A surface that mixes exposed hydrocarbon with charge sets a binder two tasks: covering the greasy side chains, and leaving the polar groups with water or a partner. This site on an MmcQ/YjbR family DNA-binding protein from an unclassified Campylobacter posed that problem, with leucines and an isoleucine lying among acidic residues on two helical stretches.

Target sequence: MEAEALIQEIWRRYRAKPEYLWKSAPGFCVFRHEKNKKWFAVLMKGVSVKTLGVEPGAFMSEKTLDILNLKIEPNLGEILRDGKSIIEAYHMNKKHWISVILGVCDEATTYDLIEESYKLTKK

Starting nanobody: QLQLVESGGGLVQAGGSMRLSCAASGTISKLNFGWHRQAPGKQRELVAKILGDTPSYDDSVKGRFTISRDNTKNTVYLQMNSLKVEDTAVYYCAAVDTSRKSALYWGQGTQVTVSS

A model of the two together, with the target as the first chain:
Amino acid sequence: MEAEALIQEIWRRYRAKPEYLWKSAPGFCVFRHEKNKKWFAVLMKGVSVKTLGVEPGAFMSEKTLDILNLKIEPNLGEILRDGKSIIEAYHMNKKHWISVILGVCDEATTYDLIEESYKLTKK
Amino acid sequence: QLQLVESGGGLVQAGGSMRLSCAASGTISKLNFGWHRQAPGKQRELVAKILGDTPSYDDSVKGRFTISRDNTKNTVYLQMNSLKVEDTAVYYCAAVDTSRKSALYWGQGTQVTVSS
């Protein structure tokens, strides 16, 4: 799954535009609800495999990955984290958030988890 | 709609053993499972999980508890050995479909009481 296609699909489903909040990280953007302004997804492009601490066997240590941080119900998150396609959240609270590795996690699961995060963050 | 039913709980003396079962209403081959517990006045906590055939455990139960699955019987087990009073709780089976990882299914729970 390409990050650009994900951005377009999030707009199509939720009318949420990417917001680029970090000048030092131009590939990082947030998606938030219009009404309550809560973040339901954080896209982080180009994060190194080494920084993420994932198993390097399927990836070279110098490779970068695109990750999507999503809010999750804690009990579900504990079962979802496999260390492969869904990992501990990068930069976010690790109990309430997960990082989905784009291109490794299947597309249908990725969109289902975006929908779950959207619901959890909607008032 | 997947249904999970736990069984095998009851009263056991400290140092004893008990085996819990989680029977599913359908095929479990594409499900991942967790055993959680909730002691009085505490939050529900994961004690063991099995992702495919790969188990993992909370440190408080590692070496004493073993999670396993029998896909032919649509059942997941928790073998609990060297039980302690601190293991007293309601034990819940949880399942996640690997094809739809946004849905979490719970059983109704089974009581385990460990007496000293």

All structures and binding outcomes here were computed, not measured in a laboratory. Numbering is sequential along each chain rather than by an antibody scheme, and every swap was in the binder.

## Variant 1: two prolines

N32P+T98P improved predicted binding and was carried forward. Position 32 in CDR1 only grazed target I79 before and after, and position 98 in CDR3 had no lasting contact. Elsewhere, binder K49 gained packing against target I79, binder V96 moved from target L76 and I79 to L80, and binder R100 traded its salt bridge with target D112 for packing. Proline restricts the backbone, so the benefit may have come from loop shape.

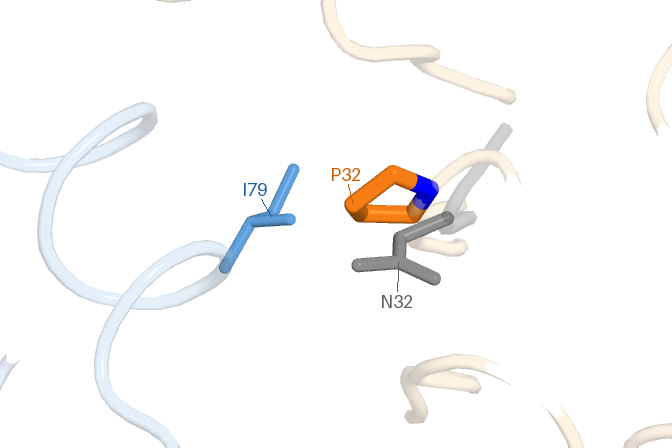
N32P beside target I79, with the old side chain gray, the new one orange and the target blue. These views use one predicted model apiece and draw its polar contacts as dashes; some don't hold up in repeat predictions, and the text doesn't count them.

## Variant 2: positions 100 and 102

R100K+S102H, both in CDR3, gave a predicted gain and became the best design so far. Binder S102 had lain against target D112, L113 and E116. H102 packed against target L80 and T109 and hydrogen-bonded to T109 and D112, a plausible use of a polar ring on a mixed surface. Binder K100 lost the arginine's salt bridge to target E116 but also escaped the like charge of target K119, so either swap could have helped.

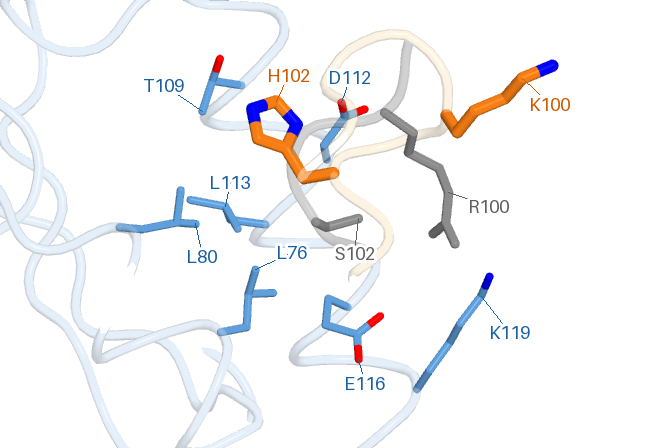
R100K+S102H with target L80, T109, D112, E116 and K119.

## Variant 3: positions 33, 51 and 104

F33I+L51S+L104S ranked far worse, with no reliable binding geometry. L51 in CDR2 had covered target I79 and D82, and L104 in CDR3 had covered target N75 and L76. Small, polar serines probably could not replace that packing, though the CDR1 swap may also have mattered.

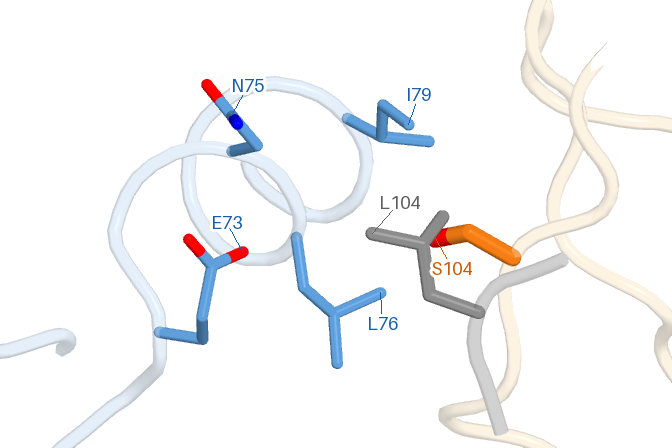
L104S near target N75 and L76.

## Variant 4: positions 32, 49 and 101

P32V+K49W+K101H brought a large predicted loss, and the binder could not be placed with confidence. K49 in CDR2 had hydrogen-bonded to the target backbone at E78, I79 and R81. Tryptophan cannot serve several carbonyls as an ammonium group can, which offered one explanation.

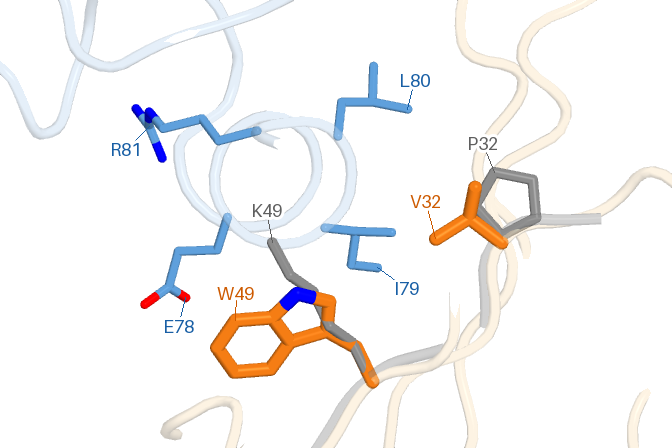
K49W+P32V overlaid on the earlier pose, with target E78, I79 and R81.

## Variant 5: positions 32 and 104

P32E+L104Y was predicted to destabilize the complex greatly and left its arrangement uncertain. A charge near target I79, or a bulky ring where leucine had met target N75 and L76, may have fitted poorly.

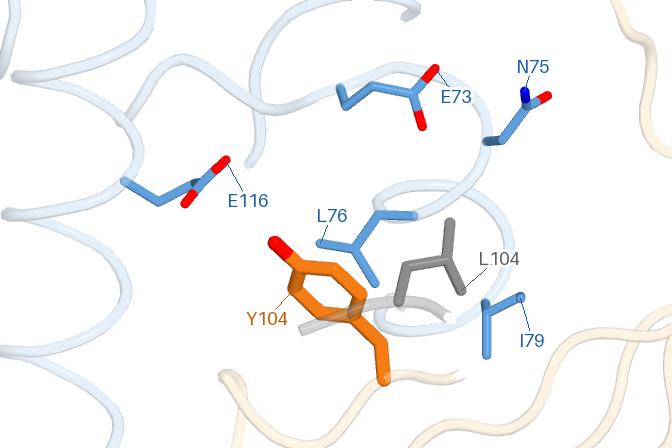
L104Y beside target N75, L76 and I79.

## Variant 6: positions 101 and 104

Predicted binding was reduced by K101N+L104M. In CDR3, K101 had rested against target D112, which asparagine hardly reached. Methionine kept the leucine's contacts and added target I79, so touching more residues did not guarantee a gain.

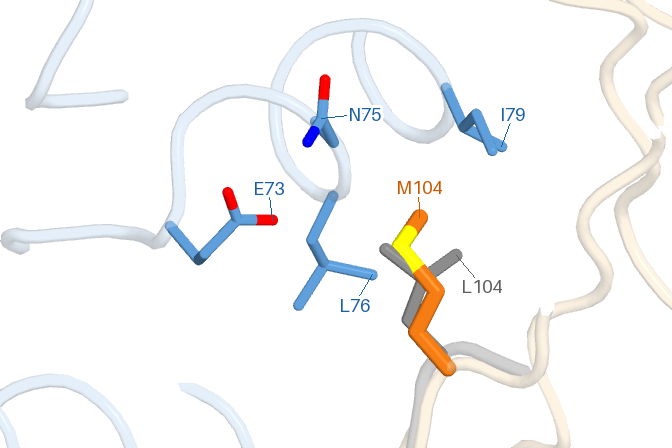
L104M with target N75, L76 and I79.

## Variant 7: positions 32, 34 and 51

P32L+G34M+L51G was predicted to be strongly deleterious, and no dependable complex emerged. Binder position 51 lost the side chain that had covered target I79 and D82. G34 in CDR1 had skimmed the same I79, and there may have been no room for methionine.

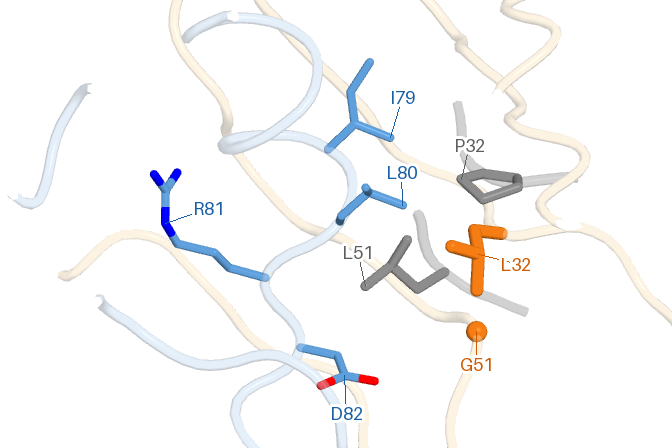
L51G+P32L near target I79 and D82.

## Variant 8: two reversions

P98T+H102S ranked worse. Binder position 98 brushed target D112 either way, but S102 made only glancing contacts and lost the histidine's hydrogen bonds to target T109 and D112. That loss seemed the likelier cause.

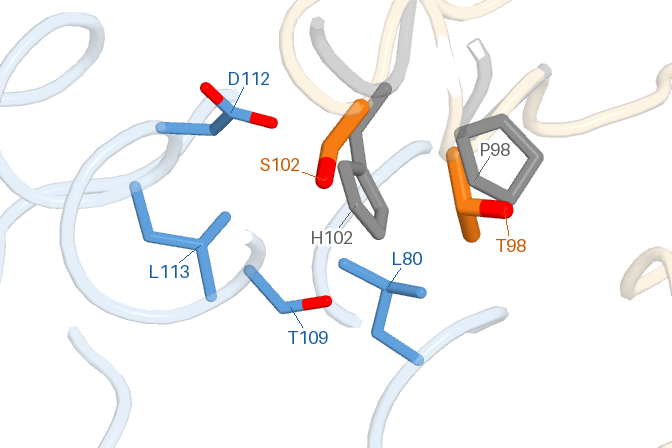
H102S+P98T with target L80, T109 and D112.

## Variant 9: positions 34, 49 and 94

G34W+K49I+A94I sharply reduced predicted binding, leaving no trustworthy pose. Binder G34 and A94, the latter in CDR3, had both just reached target I79. Enlarging them may have caused crowding, while isoleucine could not make the lysine's hydrogen bonds.

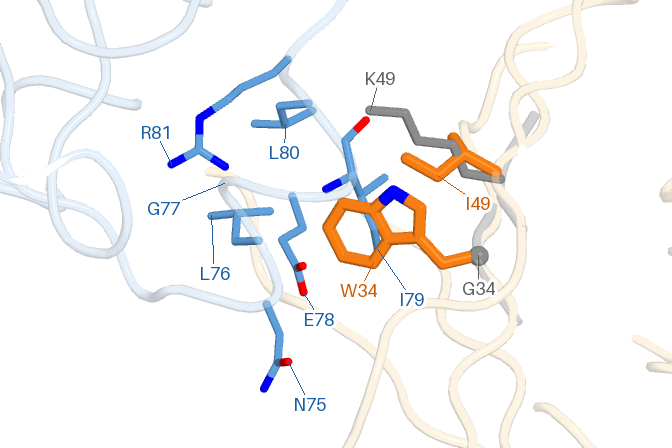
K49I+G34W overlaid on the earlier pose, with target E78, I79 and R81.

## Variant 10: positions 51 and 102

L51M+H102S produced a predicted loss. Methionine only brushed target I79 and D82, while serine packed against target D112, L113 and E116 without the histidine's hydrogen bonds. Binder V96 also lost its packing with target L76 and I79, suggesting poorer cover of the hydrophobic patch.

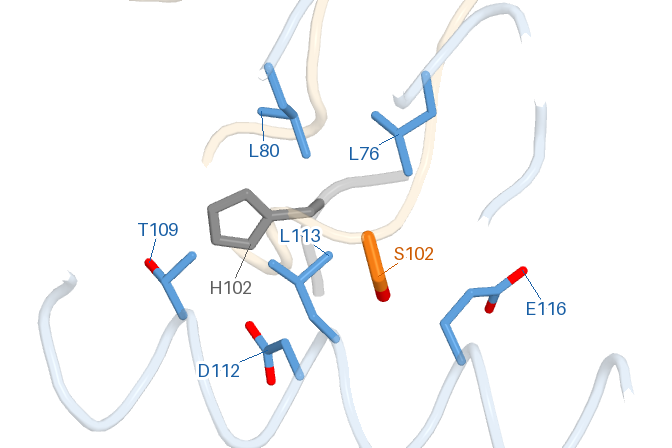
H102S among target T109, D112, L113 and E116.

## Variant 11: positions 30, 101 and 102

K30G+K101H+H102L was predicted to stabilize the complex and became the best design so far. Binder L102 gave up the histidine's hydrogen bonds and packed against target T109, D112 and L113. Binder H101 hydrogen-bonded to target D112, where lysine had only packed. The neighbors appeared to divide the polar and nonpolar work, although no swap was tested alone. Position 30 in CDR1 had no persistent contact in either form.

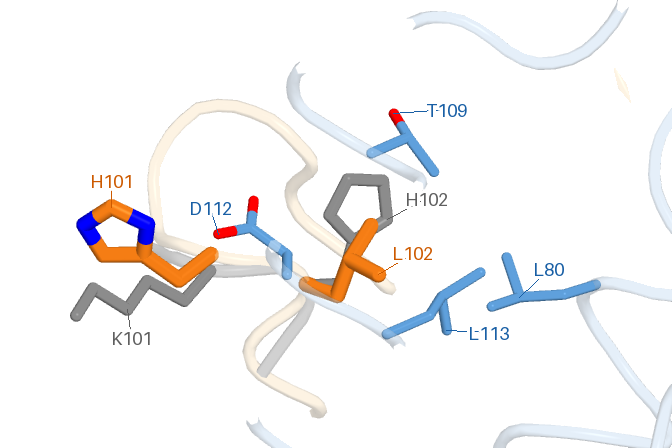
H102L+K101H with target T109, D112 and L113.

## Variant 12: positions 33, 34 and 51

F33R+G34L+L51Y ranked far below the best design so far and gave no reliable placement. All three original residues had bordered target I79, so added charge and bulk may have spoiled the fit around it.

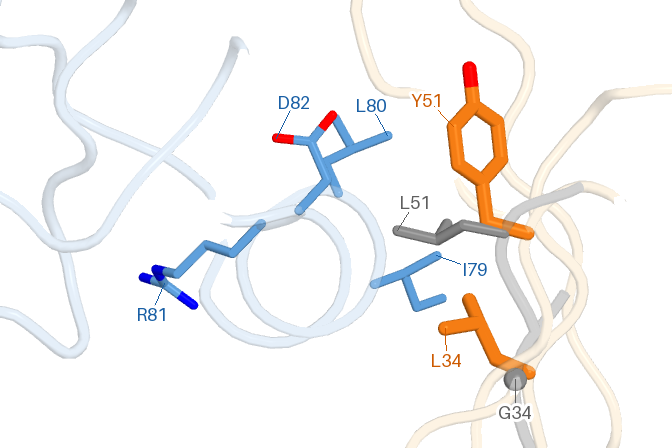
L51Y+G34L overlaid on the earlier pose, near target I79 and D82.

## Variant 13: positions 96 and 104

A large predicted loss followed V96F+L104K, with the binding geometry unresolved. Both CDR3 residues had rested on target L76, and the valine on I79 too. Phenylalanine may have been too large, and lysine costly to bury against hydrocarbon.

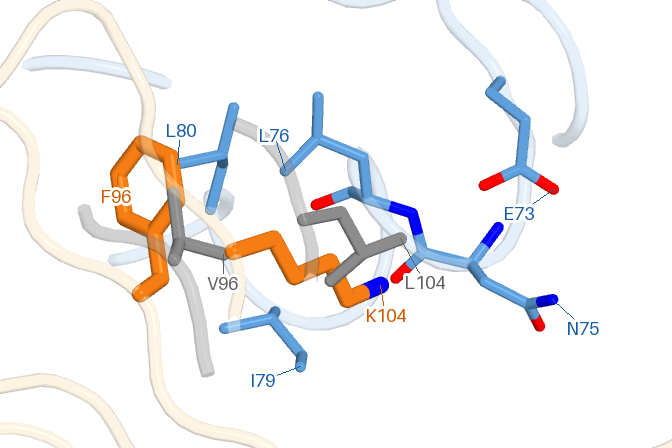
V96F+L104K beside target L76 and I79.

## Variant 14: positions 34 and 102

G34I+L102Q was predicted to be highly deleterious and yielded no convincing pose. Isoleucine may have crowded target I79, while polar glutamine was perhaps a poor substitute for leucine beside target L113.

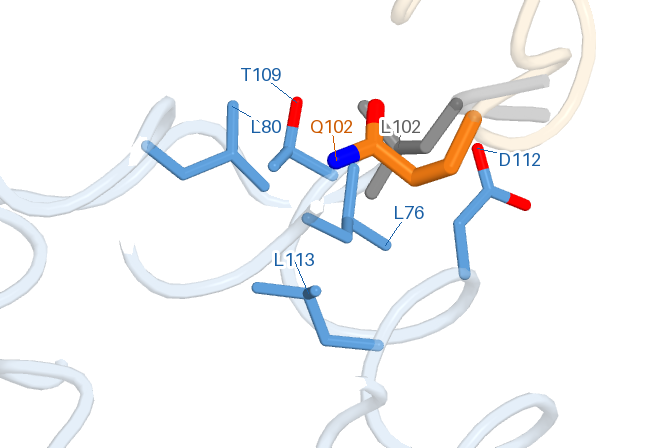
L102Q overlaid on the earlier pose, with target T109, D112 and L113.

## Variant 15: positions 51 and 104

With L51S+L104V, predicted binding fell steeply. Valine still met target L76, but serine lost the leucine's packing against target I79 and D82. This pointed toward position 51, though binder L102 also shifted from target T109 to L76.

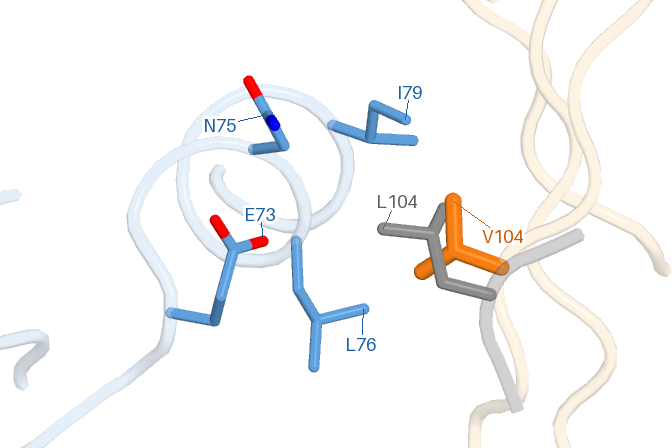
L104V near target N75 and L76.

## Variant 16: positions 51, 99 and 101

L51I+S99A+H101K was predicted to be roughly neutral and was not kept. Isoleucine retained packing with target D82 but not I79, lysine lost the hydrogen bond to target D112, and CDR3 position 99 remained without steady contact. New packing by binder V96 and L104, on target L80 and N75 respectively, may have compensated.

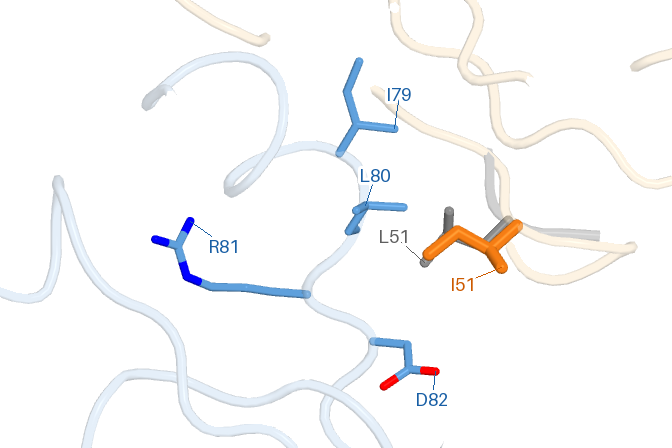
L51I beside target I79 and D82.

## Variant 17: positions 49, 96 and 102

K49E+V96L+L102H ranked far worse, with no credible pose. Histidine at binder position 102 had been tolerated earlier, which cast more suspicion on the other swaps. Charged glutamate cannot donate hydrogen bonds to the target backbone, and leucine may have crowded target L76 and I79.

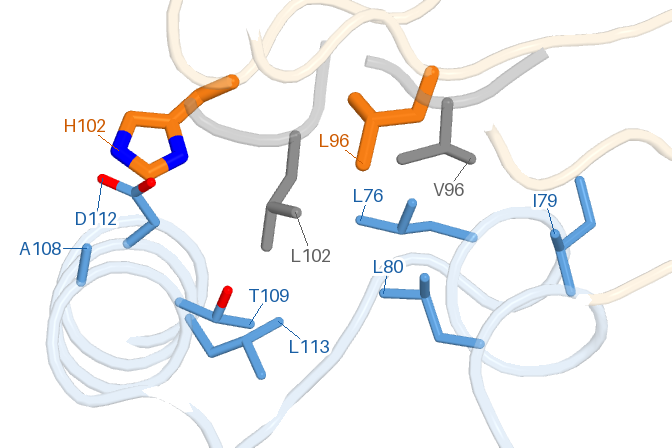
L102H+V96L overlaid on the earlier pose, with target L76, I79, T109 and D112.

## Variant 18: positions 34 and 49

G34M+K49I greatly reduced predicted binding, and the binder's position was uncertain. Added bulk beside target I79 and loss of the hydrogen bonds to target E78 and R81 were both plausible causes.

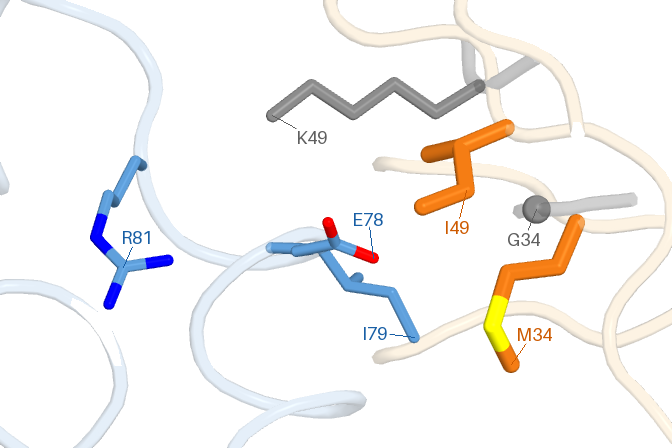
K49I+G34M with target E78, I79 and R81.

## What the predictions favored

The best design overall was variant 11, which ranked far better than the start and had a confidently predicted interface. It carried K30G+N32P+T98P+R100K+K101H+S102L, accumulated through variants 1, 2 and 11.

Final sequence: QLQLVESGGGLVQAGGSMRLSCAASGTISGLPFGWHRQAPGKQRELVAKILGDTPSYDDSVKGRFTISRDNTKNTVYLQMNSLKVEDTAVYYCAAVDPSKHLALYWGQGTQVTVSS

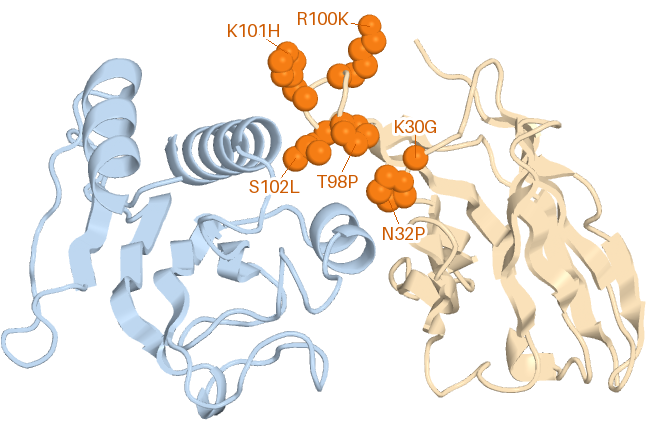
The final complex, with the target pale blue, the binder pale orange and side chains differing from the start as orange spheres.

The predictions favored moderately sized aliphatic side chains over the target's hydrophobic residues: binder L51 and V96 on target I79, binder V96 and L104 on target L76, and binder L102 on target L113. Framework residues H36, L46 and W106 added packing on target I79, E78 and N75, but were never varied.

Around that patch, they favored hydrogen-bond donors: binder K49 for the target backbone at E78 and R81, and, less strictly, a histidine at binder position 101 or 102 for target D112. Prolines at binder positions 32 and 98 may have supported the loops.

Because swaps always came in groups, the cautions remained inferences. The predictions argued against enlarging binder G34 or V96, replacing K49, making position 51 tiny or aromatic, or trading L104 for a polar or charged side chain.